Minibinder design against DNA polymerase III subunit chi

The target was DNA polymerase III subunit chi from Alphaproteobacteria.

Target sequence: MNKFLSKPEINLYFIKSKFNFLVSKLCSDLMKKKKKLLINLKNNDEMNDLDKFLWTTPKDSFLPHRILEEKIDNLDHILLFNGNYLNYSYPKFFKILLVSPSVTIRKFKFFEKFLVFSYQSGSDSILKKKELENIGYNVKSFQEYDQMKWKVF

Starting binder sequence: SKEEEKEIILFFLEYMIKLLRIEIKKQNGTEEQKKQLKEIEKIYEKAAKSLAYNDIKNLIDQIKALAKILKIQPMVDKSDVFMKRLDKLK

Co-folded model of the target and the binder:
Amino acid sequence: MNKFLSKPEINLYFIKSKFNFLVSKLCSDLMKKKKKLLINLKNNDEMNDLDKFLWTTPKDSFLPHRILEEKIDNLDHILLFNGNYLNYSYPKFFKILLVSPSVTIRKFKFFEKFLVFSYQSGSDSILKKKELENIGYNVKSFQEYDQMKWKVF
Amino acid sequence: SKEEEKEIILFFLEYMIKLLRIEIKKQNGTEEQKKQLKEIEKIYEKAAKSLAYNDIKNLIDQIKALAKILKIQPMVDKSDVFMKRLDKLK
Repeated sequence: MNKFLSKPEINLYFIKSKFNFLVSKLCSDLMKKKKKLLINLKNNDEMNDLDKFLWTTPKDSFLPHRILEEKIDNLDHILLFNGNYLNYSYPKFFKILLVSPSVTIRKFKFFEKFLVFSYQSGSDSILKKKELENIGYNVKSFQEYDQMKWKVF
Repeated sequence: SKEEEKEIILFFLEYMIKLLRIEIKKQNGTEEQKKQLKEIEKIYEKAAKSLAYNDIKNLIDQIKALAKILKIQPMVDKSDVFMKRLDKLK
């Protein structure tokens, strides 16, 4: 019997605000929901910038995070890395991959949900959504129209 | 409640201890630094049981001291932030 795994959910976020700001708010929300997150960044500079930002936001606390260098355990909540996520193995309790606007992924594996960020807008955002739907993915798309306010399309 | 806030503070401090452990390994830390970490882990266990202001204060002080030695400035700065939060519960 061929067993087809359920396809992941792909959420496309077309943003206008700075990525680090939006990610910090999302991380805060996900932590309240006890959901863990892996964040795919382009390079060391982008990774280090987000690392510093997550230490200082919120001001009276921090978001428990680290750069992925060691074995993952259940104390981990937010993990940052650069590279091809298909080259690693992840514990099943990490179910969400967040993809930086500077990173392009073409395969959606290992995770139940993908949060794909992009600075594209207009007709380009509609085309990107349709391309993924035509392949057969379950796609939801969100356009930021005001700071952290979203319209579904 | 004050006890819930102390538990929240300890949640973040536990993760800081994990980060200290990783950094000691990454830097090939000295035996003295490894001993400091083991002592911090014991202080954490005591603070987590007692929820006593003085035990949590001692934990924050010791985390800050080792973070300074390992040059993790964001952790040093956040230790001061958590000390301020703890002081509000006095």

All structures and effects on binding described here were predicted by computer, not measured in an experiment.

Each variant was compared with the reference, the best design so far, which was initially the starting binder. The first was F11S+Y15M+K78Y. In binder helix 1, Phe11 had rested on target Met31, Pro64 and His77, while Tyr15 lay along Phe62, Pro64, His65 and Leu75 and hydrogen-bonded to Asp76. In helix 4, Lys78 had hydrogen-bonded to the target backbone at Trp55, Pro58, Lys59 and Ser61. The variant was predicted to impair binding severely. It could not be placed reliably on the target, and the loss could not be assigned to any one replacement.

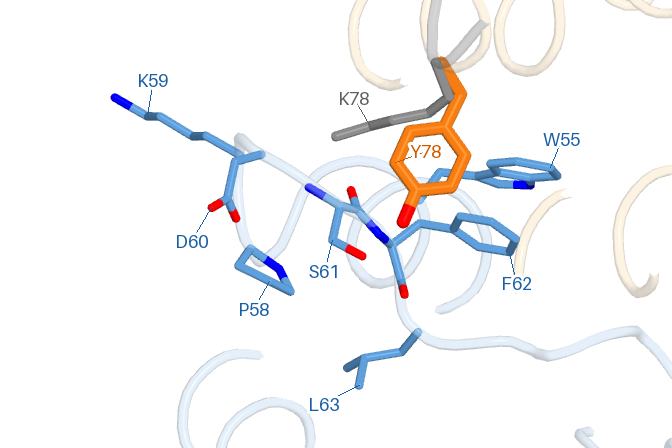
K78Y laid onto the earlier pose near target Trp55, Pro58, Lys59 and Ser61, with the old side chain gray, the new one orange and target residues blue. Dashes in these pictures mark polar contacts in a single prediction; the description keeps to bonds found in a majority of the models.

F12I+E14D+I22T altered helix 1, where Phe12 had touched target Phe62 and Pro64, Glu14 had touched Leu75, and Ile22 had met Arg66 and Glu70. The calculation showed no real preference. Ile12 kept Phe62, Asp14 and Thr22 had no lasting contacts, and binder Lys25 lost its salt bridge to Glu70. These contacts may have been dispensable, or offset by gains such as binder Leu19 reaching Phe62.

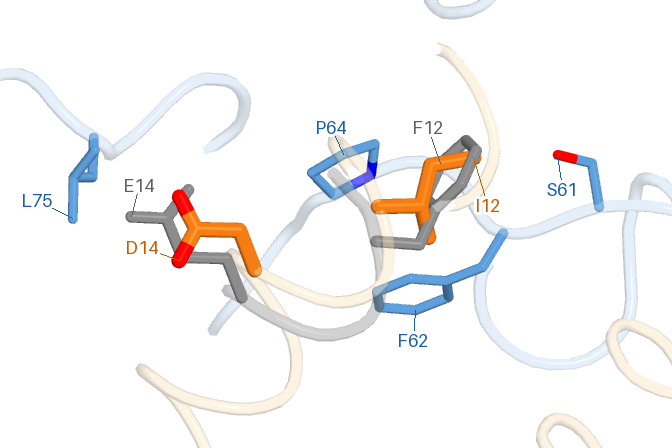
F12I and E14D with target Phe62, Pro64 and Leu75.

In M16A+L19Y+R85I, the outgoing Met16 had leaned on target Phe62, Leu19 had packed against Trp55 and Arg66, and Arg85 in helix 4 had hydrogen-bonded to the Asp60 backbone. This variant underperformed badly in silico. Ala16 still touched Phe62 and Tyr19 added Pro64, but Ile85 lost contact and the binder shifted. Crowding by the tyrosine or the missing hydrogen bond could have contributed.

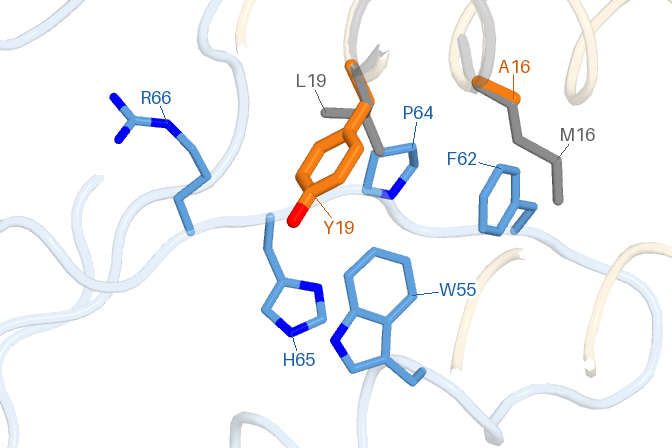
L19Y and M16A near target Trp55, Phe62, Pro64 and Arg66, with the old binder laid onto the new pose.

K18D reversed the charge of a helix 1 lysine that had formed salt bridges with target Asp73 and Asp76 and lain against Leu75 and the likewise positive Arg66. Predicted binding was essentially unchanged. Asp18 only grazed Leu75 and His77, and the binder moved, bringing its Phe12 and Tyr15 onto target Met31. The new packing, with relief of the repulsion from Arg66, may have compensated for the salt bridges.

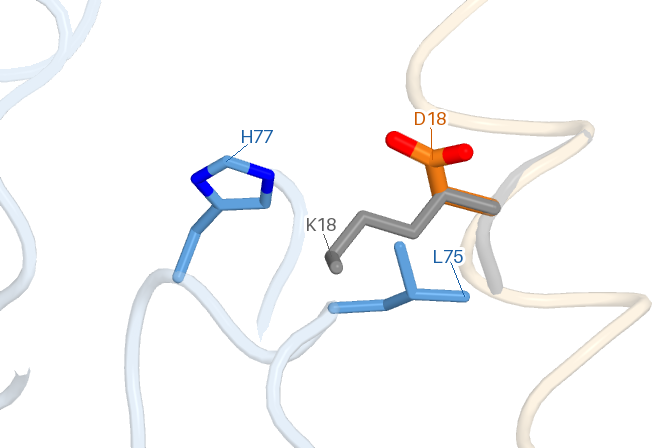
K18D near target Leu75 and His77, with the old binder laid onto the new pose.

Y15W enlarged the binder ring that had spanned target Phe62, Pro64, His65 and Leu75 and bonded to Asp76. It was neither favored nor disfavored. Trp15 kept Phe62 and Pro64 but exchanged the other partners for Met31 and His77, suggesting that this largely nonpolar surface could seat an aromatic ring in more than one way.

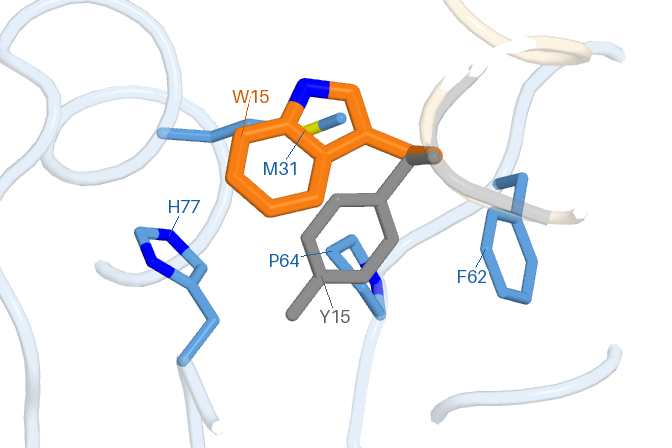
Y15W with target Met31, Phe62, Pro64 and His77, the old binder laid onto the new pose.

K18R kept the positive charge of binder Lys18, the partner of target Asp73 and Asp76. The calculation disfavored it. Arg18 retained both salt bridges and stayed close to Arg66, but binder Tyr15 lost Leu75 and its hydrogen bond to Asp76. The broader guanidinium group may have disturbed the neighboring ring.

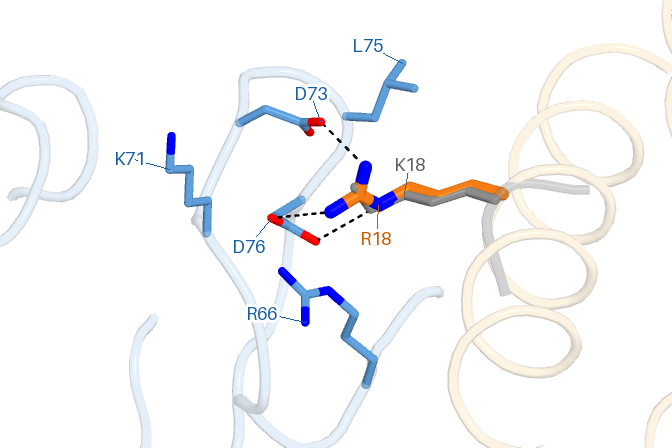
K18R among target Arg66, Asp73, Leu75 and Asp76.

L13S replaced a helix 1 leucine that had no persistent contact with the target. It was predicted to improve binding and became the reference. Ser13 made no contact either, and the only interface difference was that binder Lys78 lost its bond to the target Lys59 backbone. The contacts did not explain the gain.

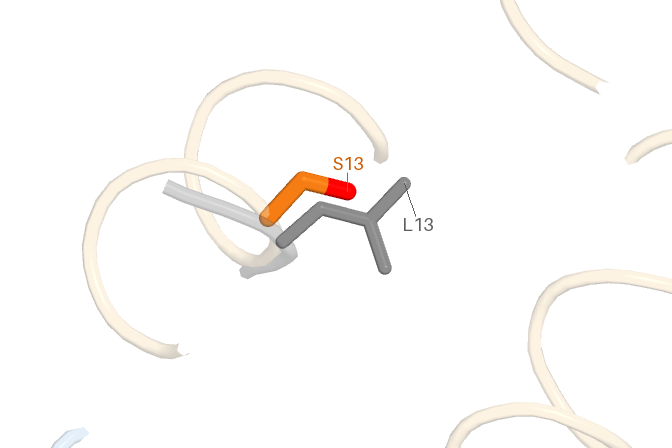
L13S, with no target residue near enough to be drawn.

M75W changed a helix 4 methionine that had rested on target Trp55. The variant performed about as well as the reference in silico. Trp75 stayed on Trp55, while binder Met16 also reached Trp55 and Phe11 reached Phe62. Methionine apparently already supplied enough nonpolar surface.

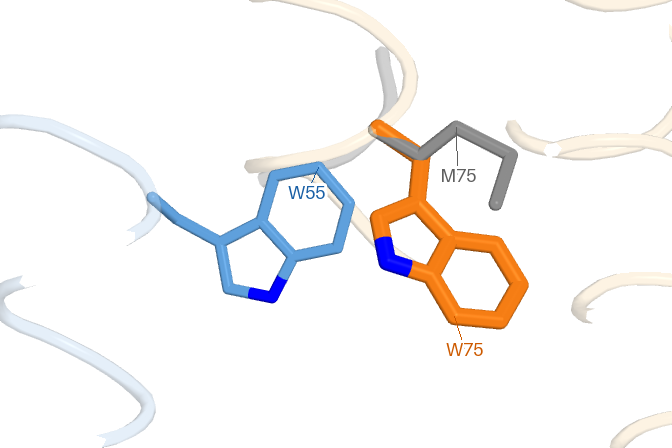
M75W beside target Trp55.

I9L+E14R+F82L involved both binding helices. Ile9 had made no stable target contact, Glu14 had touched target Leu75, and Phe82 had packed against Ser61 and Phe62. The variant outperformed the reference in silico and replaced it, carrying L13S along. Leu9 and Leu82 had no stable target contacts, and Arg14 still lay on Leu75. A positive charge may have suited the acidic loop around Leu75 better, but no new salt bridge appeared and no replacement was tested alone.

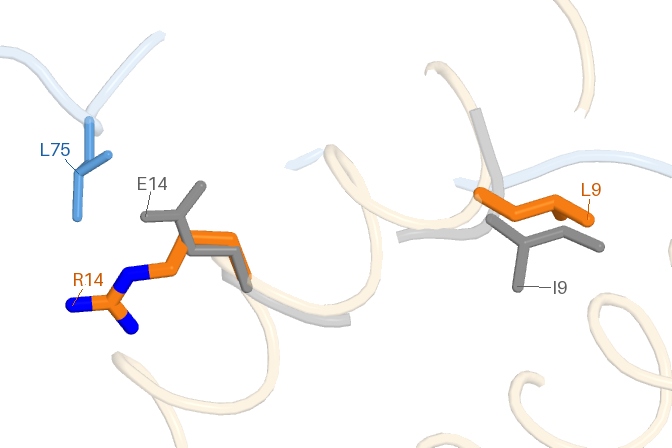
E14R and I9L, with target Leu75.

M75N put a small polar side chain where binder Met75 had covered target Trp55. Binding was predicted to suffer. Asn75 still touched Trp55, but binder Lys78 stopped packing on Ser61 and Arg85 lost its bond to the Asp60 backbone. Since methionine and tryptophan both served here, the indole probably needed a larger, less polar neighbor.

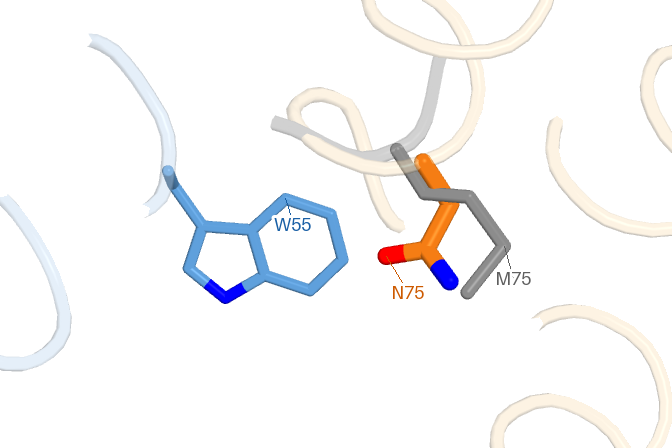
M75N beside target Trp55.

R14H+K18Y+K78Q removed positive charges from the binder. Arg14 had touched target Leu75, Lys18 had paired with Asp73 and Asp76, and Lys78 had bonded to the backbone of Trp55, Pro58 and Ser61. The calculation disfavored the combination. His14 only brushed Leu75, Tyr18 formed hydrogen bonds to Arg66 and Asp76, and Gln78 kept the Trp55 and Ser61 bonds but lost Pro58. Glutamine may have satisfied the backbone oxygens less well than lysine, although binder Tyr15 also lost packing and the causes could not be separated.

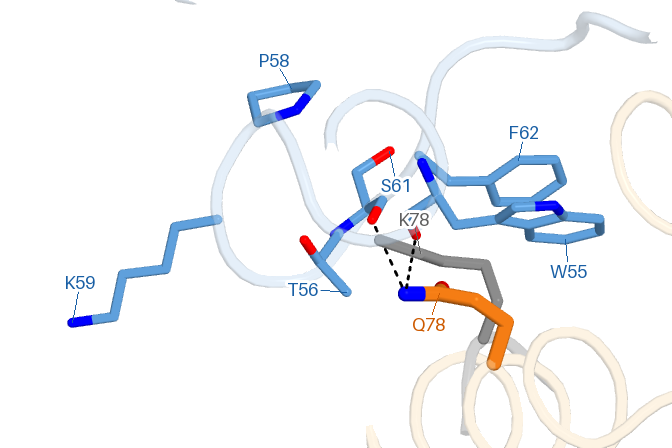
K78Q with target Trp55, Pro58, Ser61 and Phe62.

L19K introduced a charge where binder Leu19 had sat against target Trp55 and Arg66. It underperformed by a wide margin in silico. Lys19 kept only Trp55, and binder Tyr15 came off Phe62. A positive charge was probably costly in a nonpolar site so near Arg66.

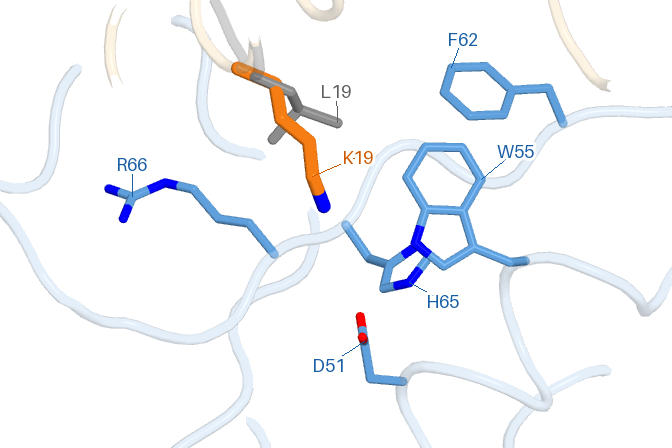
L19K near target Trp55, Phe62 and Arg66.

K25Y replaced the helix 1 lysine that had formed a salt bridge with target Glu70. The predicted outcome hardly moved. Tyr25 found no regular partner, so this peripheral ion pair seemed to contribute little.

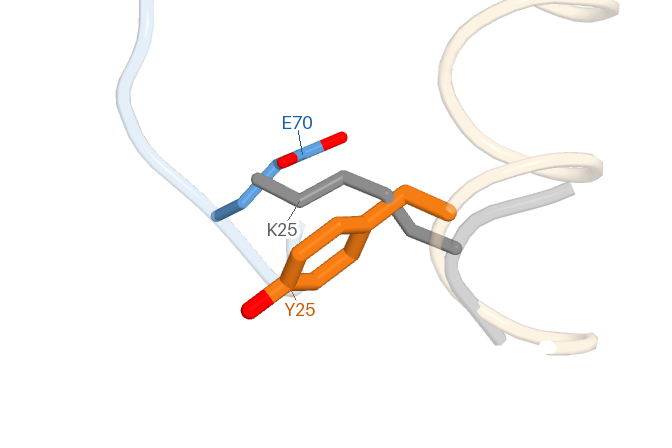
K25Y near target Glu70.

For Y15F+M16F+V81R, binder Tyr15 had been hydrogen-bonded to target Asp76, Met16 had touched Phe62, and Val81 had touched Asp60. The variant ran level with the reference in silico. Phe15 kept most of its packing without the hydrogen bond, and Phe16 added Trp55. Arg81 formed a salt bridge with Asp60 but approached the positive Lys59, so attraction and repulsion may have canceled.

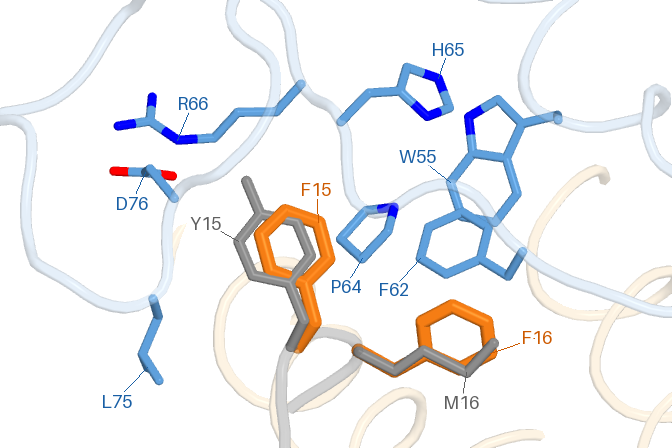
Y15F and M16F with target Trp55, Phe62, Pro64, Arg66 and Asp76.

Y15F alone removed the hydroxyl through which binder Tyr15 had bonded to target Asp76. No appreciable change in binding was predicted. Phe15 still lay on Phe62, Pro64, His65, Arg66 and Leu75, implying that the ring mattered more than the hydrogen bond.

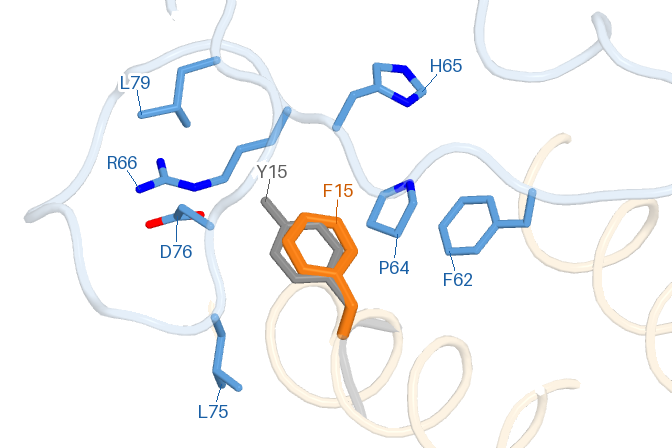
Y15F with target Phe62, Pro64, His65, Arg66, Leu75 and Asp76.

F12Q+V76A+R85Q came next. Binder Phe12 had packed against target Phe62 and Pro64, Val76 had no consistent contact, and Arg85 had bonded to Ser61 and the Asp60 backbone. The set was predicted to impair binding. Gln12 touched Met31 and Phe62 and bonded to the Phe62 backbone, Ala76 remained out of contact, and Gln85 kept only the Asp60 bond. Polarity at position 12, where isoleucine had been tolerated, was one possible cause and the lost Ser61 bond another.

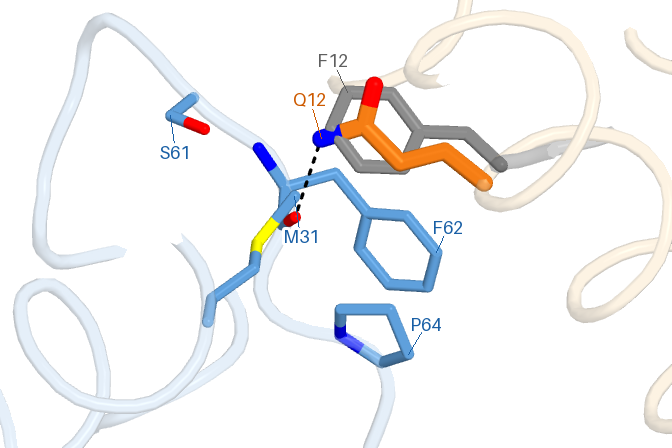
F12Q near target Met31, Phe62 and Pro64.

K18R was tried again on the current reference, where binder Lys18 still paired with target Asp73 and Asp76. This time the calculation disfavored it strongly. Arg18 again kept the salt bridges, while binder Tyr15 lost its packing on Arg66 and Asp76. As before, the larger group seemed to unsettle that ring.

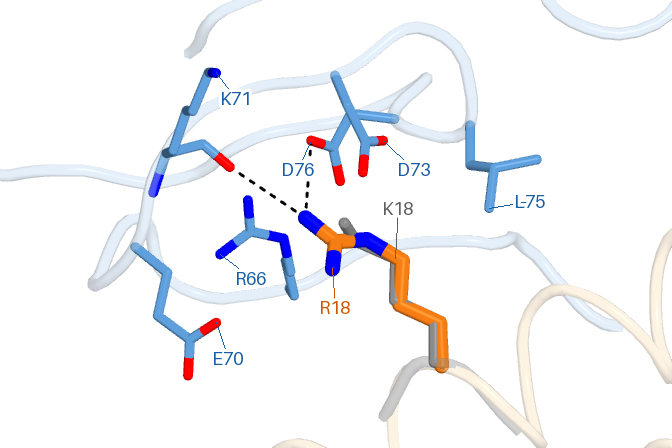
K18R near target Arg66, Asp73, Leu75 and Asp76.

In M16I+K18Q+V81I, binder Met16 had touched target Phe62, Lys18 had held Asp73 and Asp76, and Val81 had rested on Asp60. A large loss of binding was predicted. Ile16 kept Phe62 and Ile81 added Ser61, but Gln18 scarcely reached Asp73 and Leu75, and binder Arg85 lost its Asp60 bond. The missing salt bridges may have mattered without a compensating shift, though K18D had shown that they were not always required.

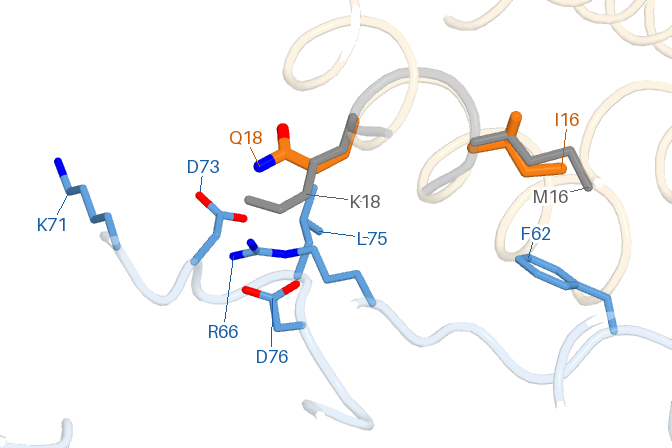
K18Q and M16I with target Phe62, Arg66, Asp73, Leu75 and Asp76.

The best design was I9L+L13S+E14R+F82L. It far outperformed the starting binder in silico, and its interface was modelled with confidence.

Final binder sequence: SKEEEKEILLFFSRYMIKLLRIEIKKQNGTEEQKKQLKEIEKIYEKAAKSLAYNDIKNLIDQIKALAKILKIQPMVDKSDVLMKRLDKLK

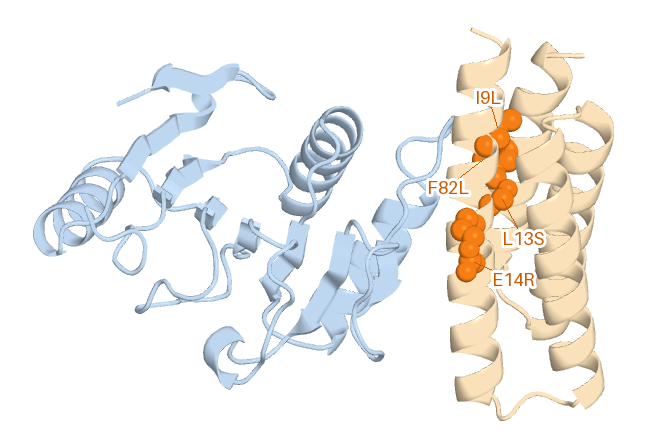
The final complex, with the target pale blue, the binder pale orange and side chains that differ from the start as orange spheres.

Overall, the predictions favored a nonpolar binder face over target Trp55, Phe62 and Pro64. That meant an aromatic ring at binder position 15, hydrophobic residues at 11, 12 and 16, leucine at 19, and methionine or tryptophan at 75. They also favored retaining Lys78 and Arg85 against the target loop around Asp60 and Ser61, although the evidence for positions 11, 12, 16, 78 and 85 came only from combined replacements. Nothing tried at position 18 surpassed lysine. The replacements to avoid were arginine at 18, lysine at 19 and asparagine at 75, whereas the Tyr15 hydroxyl and the Lys25 salt bridge appeared optional. The predicted gains came from positions at the edge of the interface or outside it, with the central packing preserved.